The target is an aldolase from Hyphomicrobiales.

Target sequence: MSGSIFTDRERAFEAAYVQQEAARFRVIARRNRMLAAWAADLLGRDDLEIYASEVIAADFTHAGHDDVLKKLMRDFAEGGVNIDEETVRTKMQALLQAASRQSEQI

Starting nanobody, numbered sequentially along the chain: QVQLQESGGGLVQPGGSLRLSCAASGSVSSLFITGWYRQAPGKQRELVAAIVRTGITAYADSVKGRFTISRDNAKNTVYLQMNSLKPEDTAVYYCTALDFDGDYDYWGQGTQVTVSS

Backbone model:
Amino acid sequence: MSGSIFTDRERAFEAAYVQQEAARFRVIARRNRMLAAWAADLLGRDDLEIYASEVIAADFTHAGHDDVLKKLMRDFAEGGVNIDEETVRTKMQALLQAASRQSEQI
Amino acid sequence: QVQLQESGGGLVQPGGSLRLSCAASGSVSSLFITGWYRQAPGKQRELVAAIVRTGITAYADSVKGRFTISRDNAKNTVYLQMNSLKPEDTAVYYCTALDFDGDYDYWGQGTQVTVSS
Repeated sequence: MSGSIFTDRERAFEAAYVQQEAARFRVIARRNRMLAAWAADLLGRDDLEIYASEVIAADFTHAGHDDVLKKLMRDFAEGGVNIDEETVRTKMQALLQAASRQSEQI
Repeated sequence: QVQLQESGGGLVQPGGSLRLSCAASGSVSSLFITGWYRQAPGKQRELVAAIVRTGITAYADSVKGRFTISRDNAKNTVYLQMNSLKPEDTAVYYCTALDFDGDYDYWGQGTQVTVSS
């Protein structure tokens, strides 16, 4: 009872963790690409691949995911886009949900 | 449509160096982000480093200053130079890649890196 049950739980935990991490990688990349497209449109940028790479780099360069929000707010301020932080947070959450719906494949 | 092949893993002493390679073949023009994840037994798989098609790089805090990711576009190969290796760097290292639309992620088979005296 005890040994077999613990082995099954350990295996299930590892499998769920691996699937969650792989889905997180793809979901975050999709979210950041969609977020970059949204922000680039507001900023009037037509260099989407370059802007998307900047957003992705902000996400990976520092601890925590608040660095993407900070980058967007800085870019909007420098680009004359009048948008408050709560609106950006709401958009980030909506795009995370949208990116998650596309993660079922594979 | 994309195949990733890792190489360069092995056994190394603490403080040593290794260089991992990830060769991509197939429909490689669609790839936007290529990077490395690692997983130690019983641990979470974690992002190590990534390089975007535009050349921008990103690193996990635990490897900054010690690891360098780079790309040779002529060979469709991404490298991870790992210096000042520590026992906690022991893991299977996986090359990963994602296309620009994010519809597919690709994973290599993994290469073992063992840091032990």

No experiment stands behind the structures or binding outcomes described here; all are computed predictions.

The first mutant, L98I/F100K, alters two CDR3 residues whose contacts are unknown, since the starting nanobody cannot be placed reliably on the target. The pair is predicted to be harmful. No dependable binding mode emerges with the branched isoleucine and charged lysine, so contacts cannot explain the result. The starting sequence remains the working design.

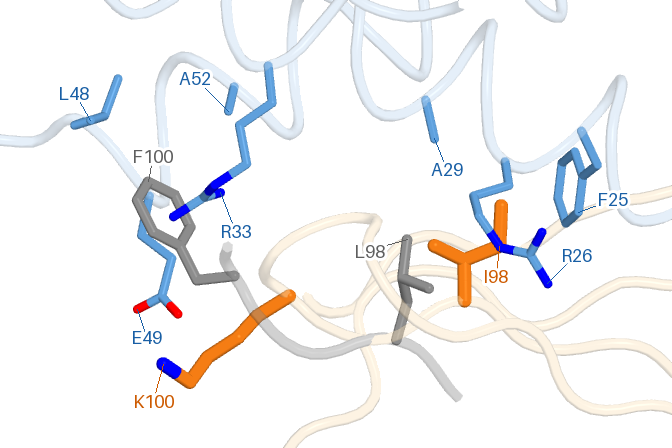
L98I/F100K near target F25, R26, R33 and E49, with old side chains in gray, new ones in orange and target residues in blue. These views use one predicted model apiece and draw its polar contacts as dashes; the description keeps to bonds found in a majority of the models.

V52N/T57Q puts amides at two CDR2 positions that likewise have no assigned partners. This mutant is expected to reduce affinity. Its placement is also uncertain; losing a nonpolar side chain at position 52 may matter, but that is conjecture.

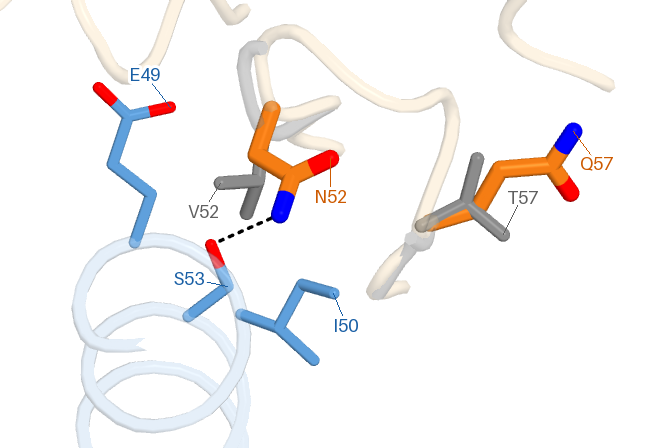
V52N/T57Q near target E49, I50 and S53, with the old binder laid onto the new pose.

In T54S/D101N, CDR2 loses a methyl group and CDR3 a negative charge, again from residues with no established contacts. The combination is predicted to be harmful. With neither complex well defined, no structural reason can be given.

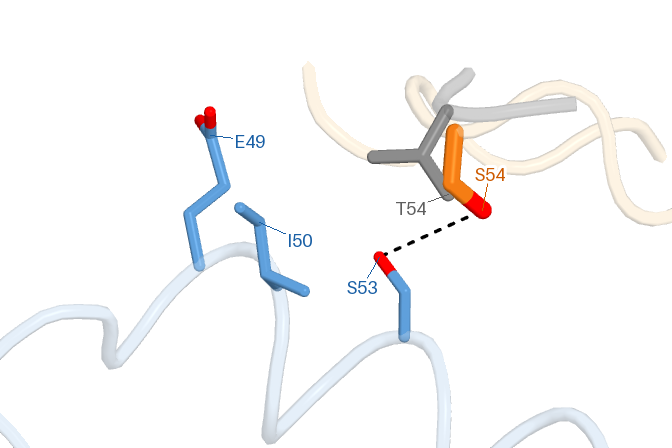
T54S beside target E49, I50 and S53.

A50I/V52M enlarges two nonpolar CDR2 residues of the still unplaced starting design. It is expected to enhance affinity greatly, and it becomes the working design. The nanobody now adopts a credible pose, with its I50 against target F60 and its M52 across target S53, I56 and A57. These target residues lie along one face of a helix and offer a largely hydrophobic surface, which the larger side chains probably cover better. The share of each substitution is unresolved.

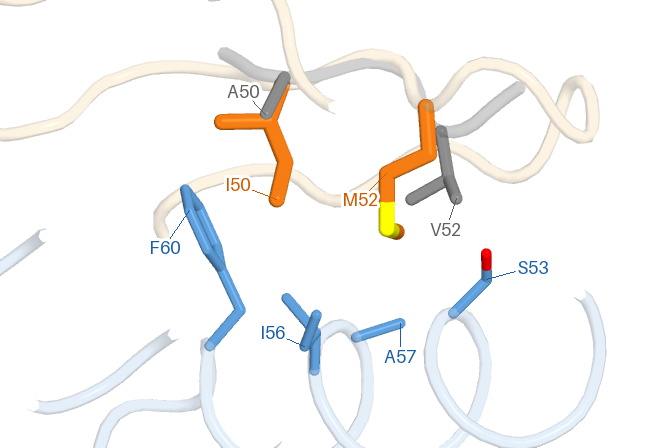
A50I/V52M with target S53, I56, A57 and F60.

I50V/D101E shortens the binder residue resting on target F60 and lengthens a CDR3 aspartate that only grazes target R30 and R33. The pair is predicted to be harmless, but brings no gain and is not kept. V50 still reaches F60, E101 forms a salt bridge and a backbone hydrogen bond with R33, and binder F100 picks up target A52. An exposed ion pair may do little more than repay the cost of shedding water, or its benefit may be offset by the smaller valine.

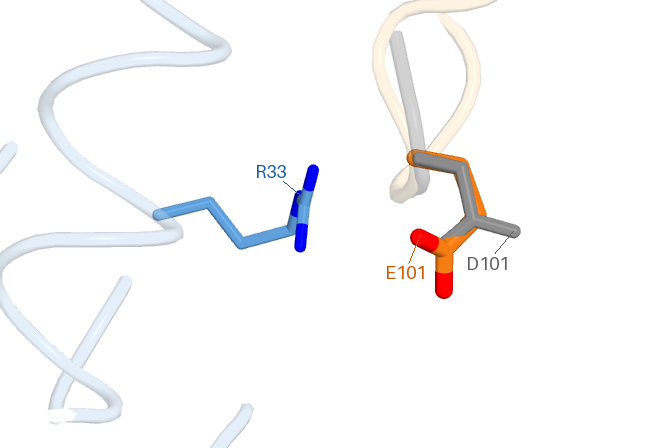
D101E beside target R33.

M52S/Y59F replaces the methionine spanning target S53, I56 and A57, along with a CDR2 tyrosine at the fringe of target F60. This mutant is expected to reduce affinity sharply. S52 hydrogen-bonds to S53 but leaves the other two partners uncovered, and F59 stays peripheral. Binder T54 also loses its packing against S53, although binder F32 and L98 gain contacts. The likeliest reading is that a hydrogen bond is poor compensation for the methionine's nonpolar coverage.

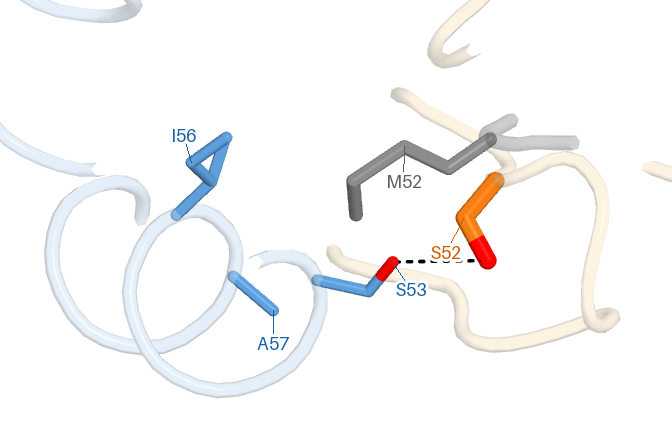
M52S with target S53, I56 and A57.

I50Y/I56N changes two binder isoleucines in CDR2, which lean on target F60 and S53 respectively. It is predicted to be severely harmful. The complex no longer has a trustworthy geometry. Tyrosine may be too bulky beside F60, or asparagine too polar for its site, and the two possibilities cannot be separated.

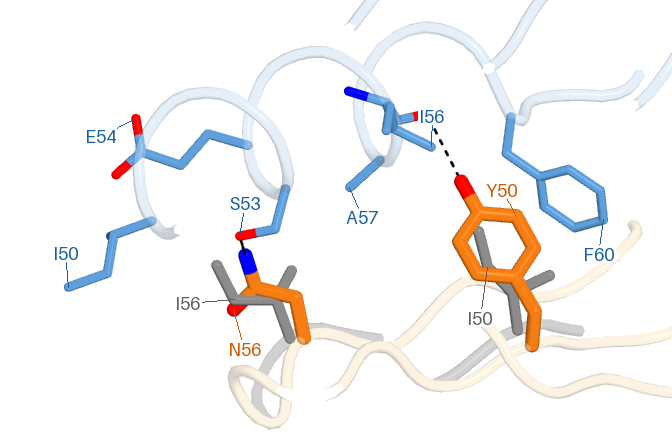
Binder I50Y/I56N facing target S53, I56, A57 and F60.

F100Q/D103Y acts on CDR3. Binder F100 lies against target R33, L48 and E49, while D103 pairs with target R30 and touches I106. Affinity is expected to stay about the same, and the working design stands. Q100 retains only the backbone hydrogen bond to R33, Y103 merely brushes target R26 and R30, and binder F32 gains contact with R33. The contacts do not readily explain why so much can be given up, but neither original side chain appears indispensable.

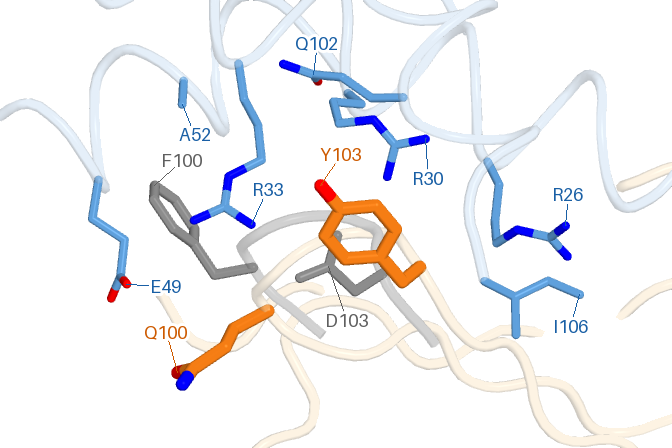
F100Q/D103Y among target R26, R30, R33, E49 and I106.

I50A/D101Y restores alanine opposite target F60 and puts a ring in place of the aspartate loosely adjoining target R30 and R33. The change is predicted to be harmless, without an advantage that would carry it forward. A50 still meets F60 and Y101 lies against R33, while binder Y37 and T96 gain target F25 and binder D61 gains target T61. Tolerance of alanine hints that M52 supplies much of the earlier improvement, though the added contacts could mask a loss.

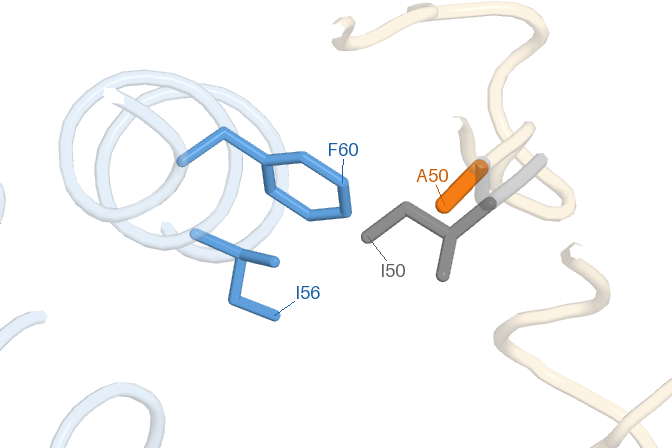
Binder I50A beside target I56 and F60.

M52T/T54Y exchanges the methionine over target S53, I56 and A57, and a CDR2 threonine that touches target E49, I50 and S53 and hydrogen-bonds to that serine. Together they are expected to reduce affinity. T52 reaches only S53, forming a hydrogen bond there. Y54 keeps E49 and I50 but shifts its hydrogen bond to E49, and binder I56 gains target E54. As with serine, a short polar residue at position 52 seems to leave too much hydrophobic surface uncovered.

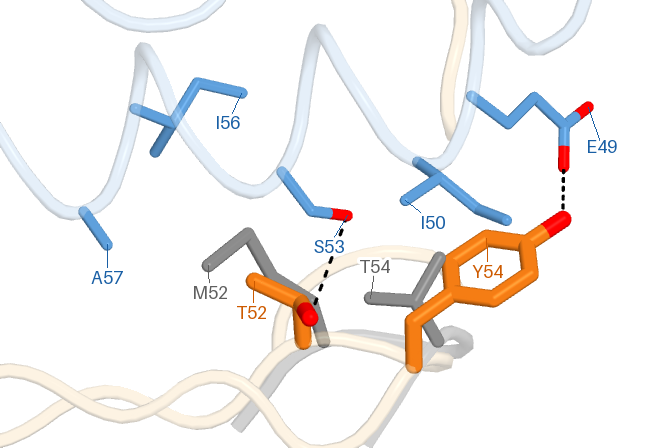
M52T/T54Y along target E49, I50, S53, I56 and A57.

In A58V/Y59N, the CDR2 residues replaced are an alanine nestled against target A57 and F60 and the tyrosine that skims F60. The mutant is predicted to be harmful. V58 keeps both partners, N59 has no lasting contact, and the binder's framework L47 parts from target F25. A branched side chain in a close fit may prop the surfaces apart, although loss of the tyrosine could also contribute.

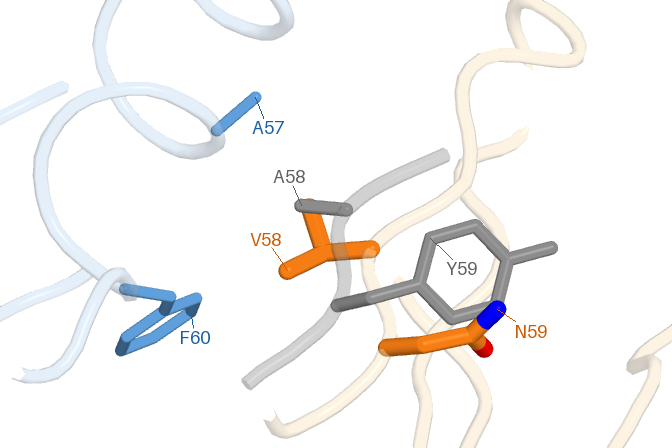
A58V/Y59N beside target A57 and F60.

A58R/L98I changes the same alanine, next to target A57 and F60, together with the CDR3 leucine that covers target F25 and R26. This pair is also expected to reduce affinity. Both new residues keep those partners, and R58 adds a hydrogen bond to the backbone of A57, so the contacts show no obvious defect. Position 58 may prefer a small residue, or position 98 may dislike branching near the backbone.

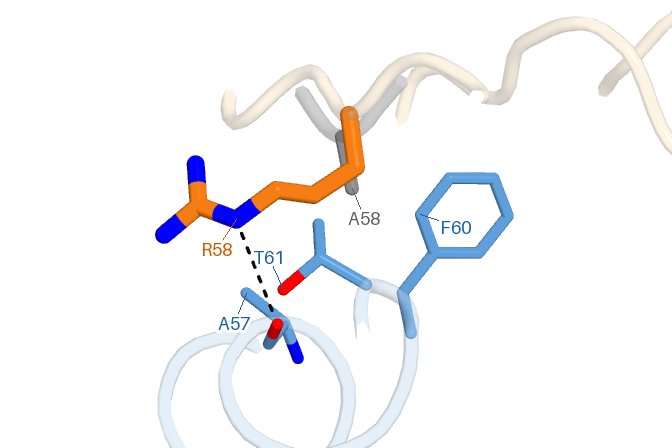
A58R with target A57, F60 and T61.

M52F/I56L makes two hydrophobic exchanges in CDR2, where the methionine covers target S53, I56 and A57 and the binder's isoleucine touches S53. They are predicted to be harmless, and the working design is unchanged. F52 preserves the methionine's partners, while L56 extends to target E54 and A57 as well. Set beside the serine and threonine mutants, this suggests that position 52 needs nonpolar bulk more than methionine specifically.

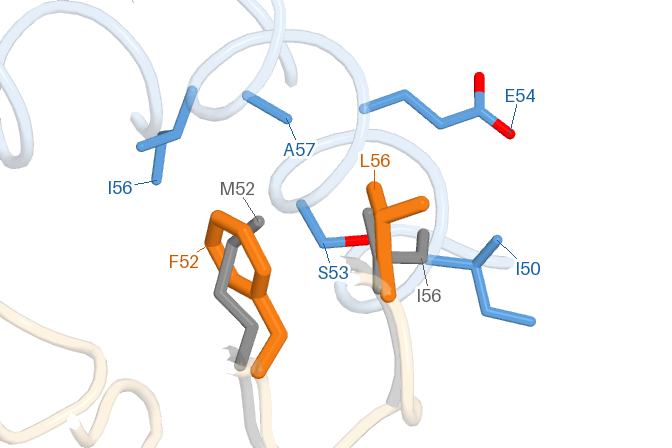
Binder M52F/I56L against target S53, E54, I56 and A57.

I50T/Y104S replaces the isoleucine on target F60 and a CDR3 tyrosine in marginal contact with target R26. The result is predicted to be harmful. T50 still meets F60 and S104 remains marginal. Binder Y37 takes over from L47 at target F25, and binder L98 gains target A29. Since alanine and valine are tolerated at position 50, polarity is a more plausible problem there than size, but Y104 might also help to support its own loop.

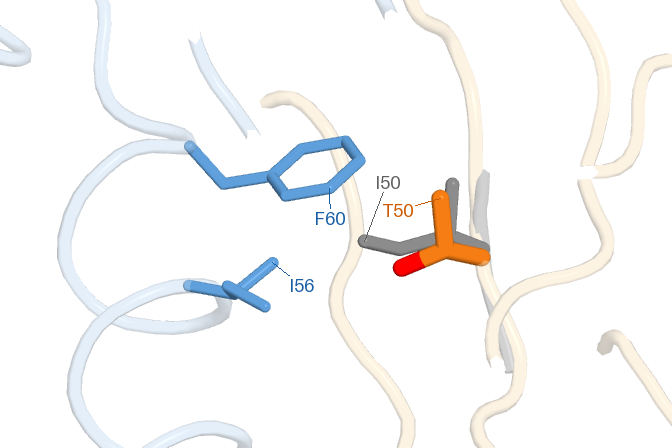
Binder I50T next to target I56 and F60.

L98M/D105E lengthens two CDR3 side chains: the leucine on target F25 and R26, and an aspartate that lies against R26 and forms a salt bridge with it. The mutant is expected to enhance affinity and becomes the working design, retaining A50I/V52M. M98 keeps the leucine's partners, while E105 touches R26 without the salt bridge. Nearby, binder F100 gains target A52, binder D101 pairs with target R33, and binder D103 loses its pairing with target R30. A flexible methionine may let the loop settle more comfortably, though neither substitution is tested alone.

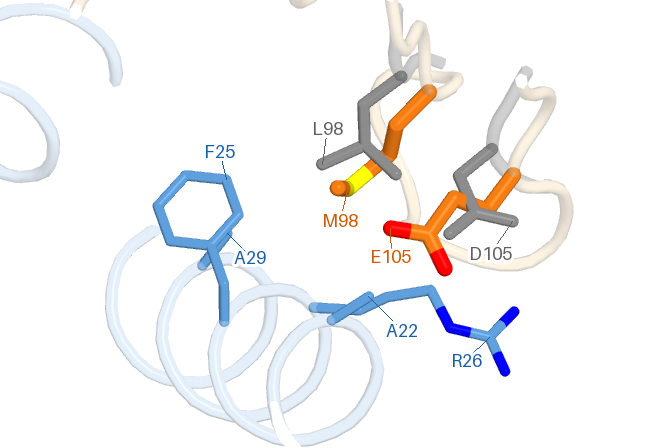
L98M/D105E with target A22, F25, R26 and A29.

R53F/F100L removes a CDR2 arginine that is salt-bridged to target E49, and the CDR3 ring that sits among target R33, L48, E49 and A52. It is predicted to be very harmful. No reliable pose remains from which to read new contacts. Because a mutant with glutamine at position 100 is tolerated, suspicion falls on the loss of R53, although that comparison involves a different replacement and an earlier working design.

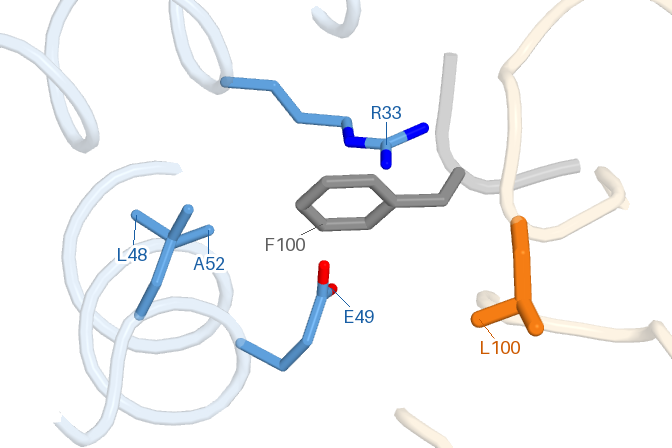
F100L among target R33, L48, E49 and A52.

I33V/G102F trims a CDR1 isoleucine that scarcely reaches target A29 and I56, and adds a ring to a CDR3 glycine that makes backbone hydrogen bonds with target R26 and R30. The pair is predicted to be helpful and is carried forward. F102 preserves those bonds and fits against target R26, A29, R30 and I56, while V33 only skims target F25. Binder D103 and E105 regain their salt bridges to R30 and R26 respectively, and binder F100 regains its backbone hydrogen bond to target R33. The ring probably fills space between two helical segments that glycine leaves empty, and the smaller valine may make room for it.

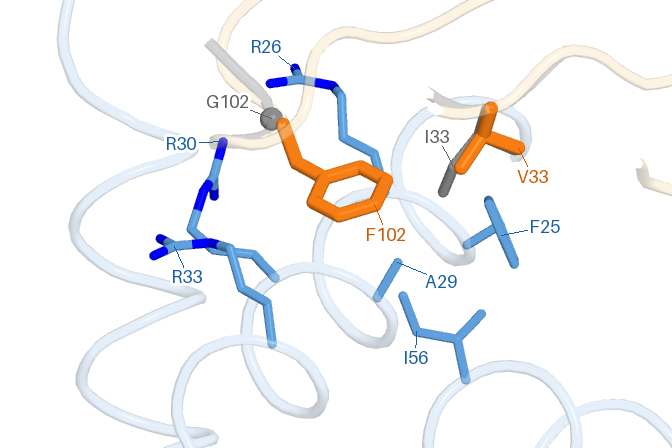
I33V/G102F with target F25, R26, A29, R30 and I56.

The best design overall carries I33V/A50I/V52M/L98M/G102F/D105E. Its interface is modelled with confidence, and the combined substitutions are expected to enhance affinity greatly over the start.

Final sequence: QVQLQESGGGLVQPGGSLRLSCAASGSVSSLFVTGWYRQAPGKQRELVAIIMRTGITAYADSVKGRFTISRDNAKNTVYLQMNSLKPEDTAVYYCTAMDFDFDYEYWGQGTQVTVSS

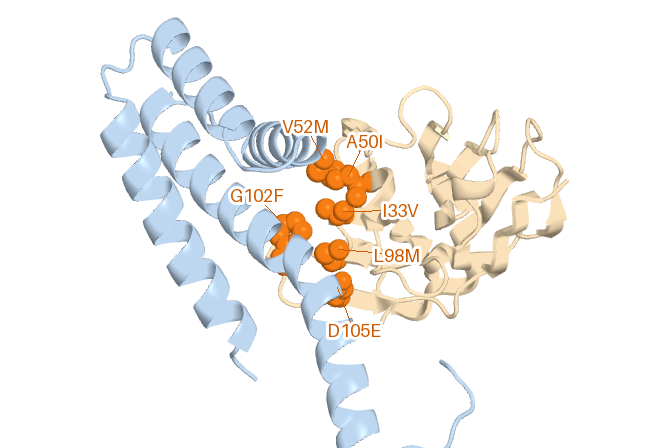
The whole final complex, with the target in pale blue, the binder in pale orange and side chains that differ from the start as orange spheres.

The predictions favor a binder that covers this target's helical surface with nonpolar side chains and meets its charged residues with opposite charges. In CDR2, that means methionine or phenylalanine at position 52 over target S53 and I56, a small or medium aliphatic residue at 50 against target F60, and alanine at 58 beside target A57. Binder R53 and T54 are best retained for their salt bridge to target E49 and hydrogen bond to target S53. The framework extends the interface, with L47 on target F25 and F60, Y37 and W107 at target A22, and Q44 at target Y17.

In CDR3, the favored arrangement has methionine at 98 on target F25 and R26, and phenylalanine at 102 reaching from target A29 to I56, accompanied by valine at CDR1 position 33. Acidic residues at binder positions 101, 103 and 105 face target R33, R30 and R26, although an individual salt bridge is a poor guide to predicted affinity. Binder F100 adds packing but appears replaceable in at least one setting.

Because every mutant changes two residues, the warnings are inferences. The predictions disfavor short polar residues at binder position 52, threonine or tyrosine at 50, larger side chains at 58, isoleucine at 98 and removal of the arginine at 53. Above all, they argue against giving up hydrophobic coverage at position 52 in exchange for a hydrogen bond.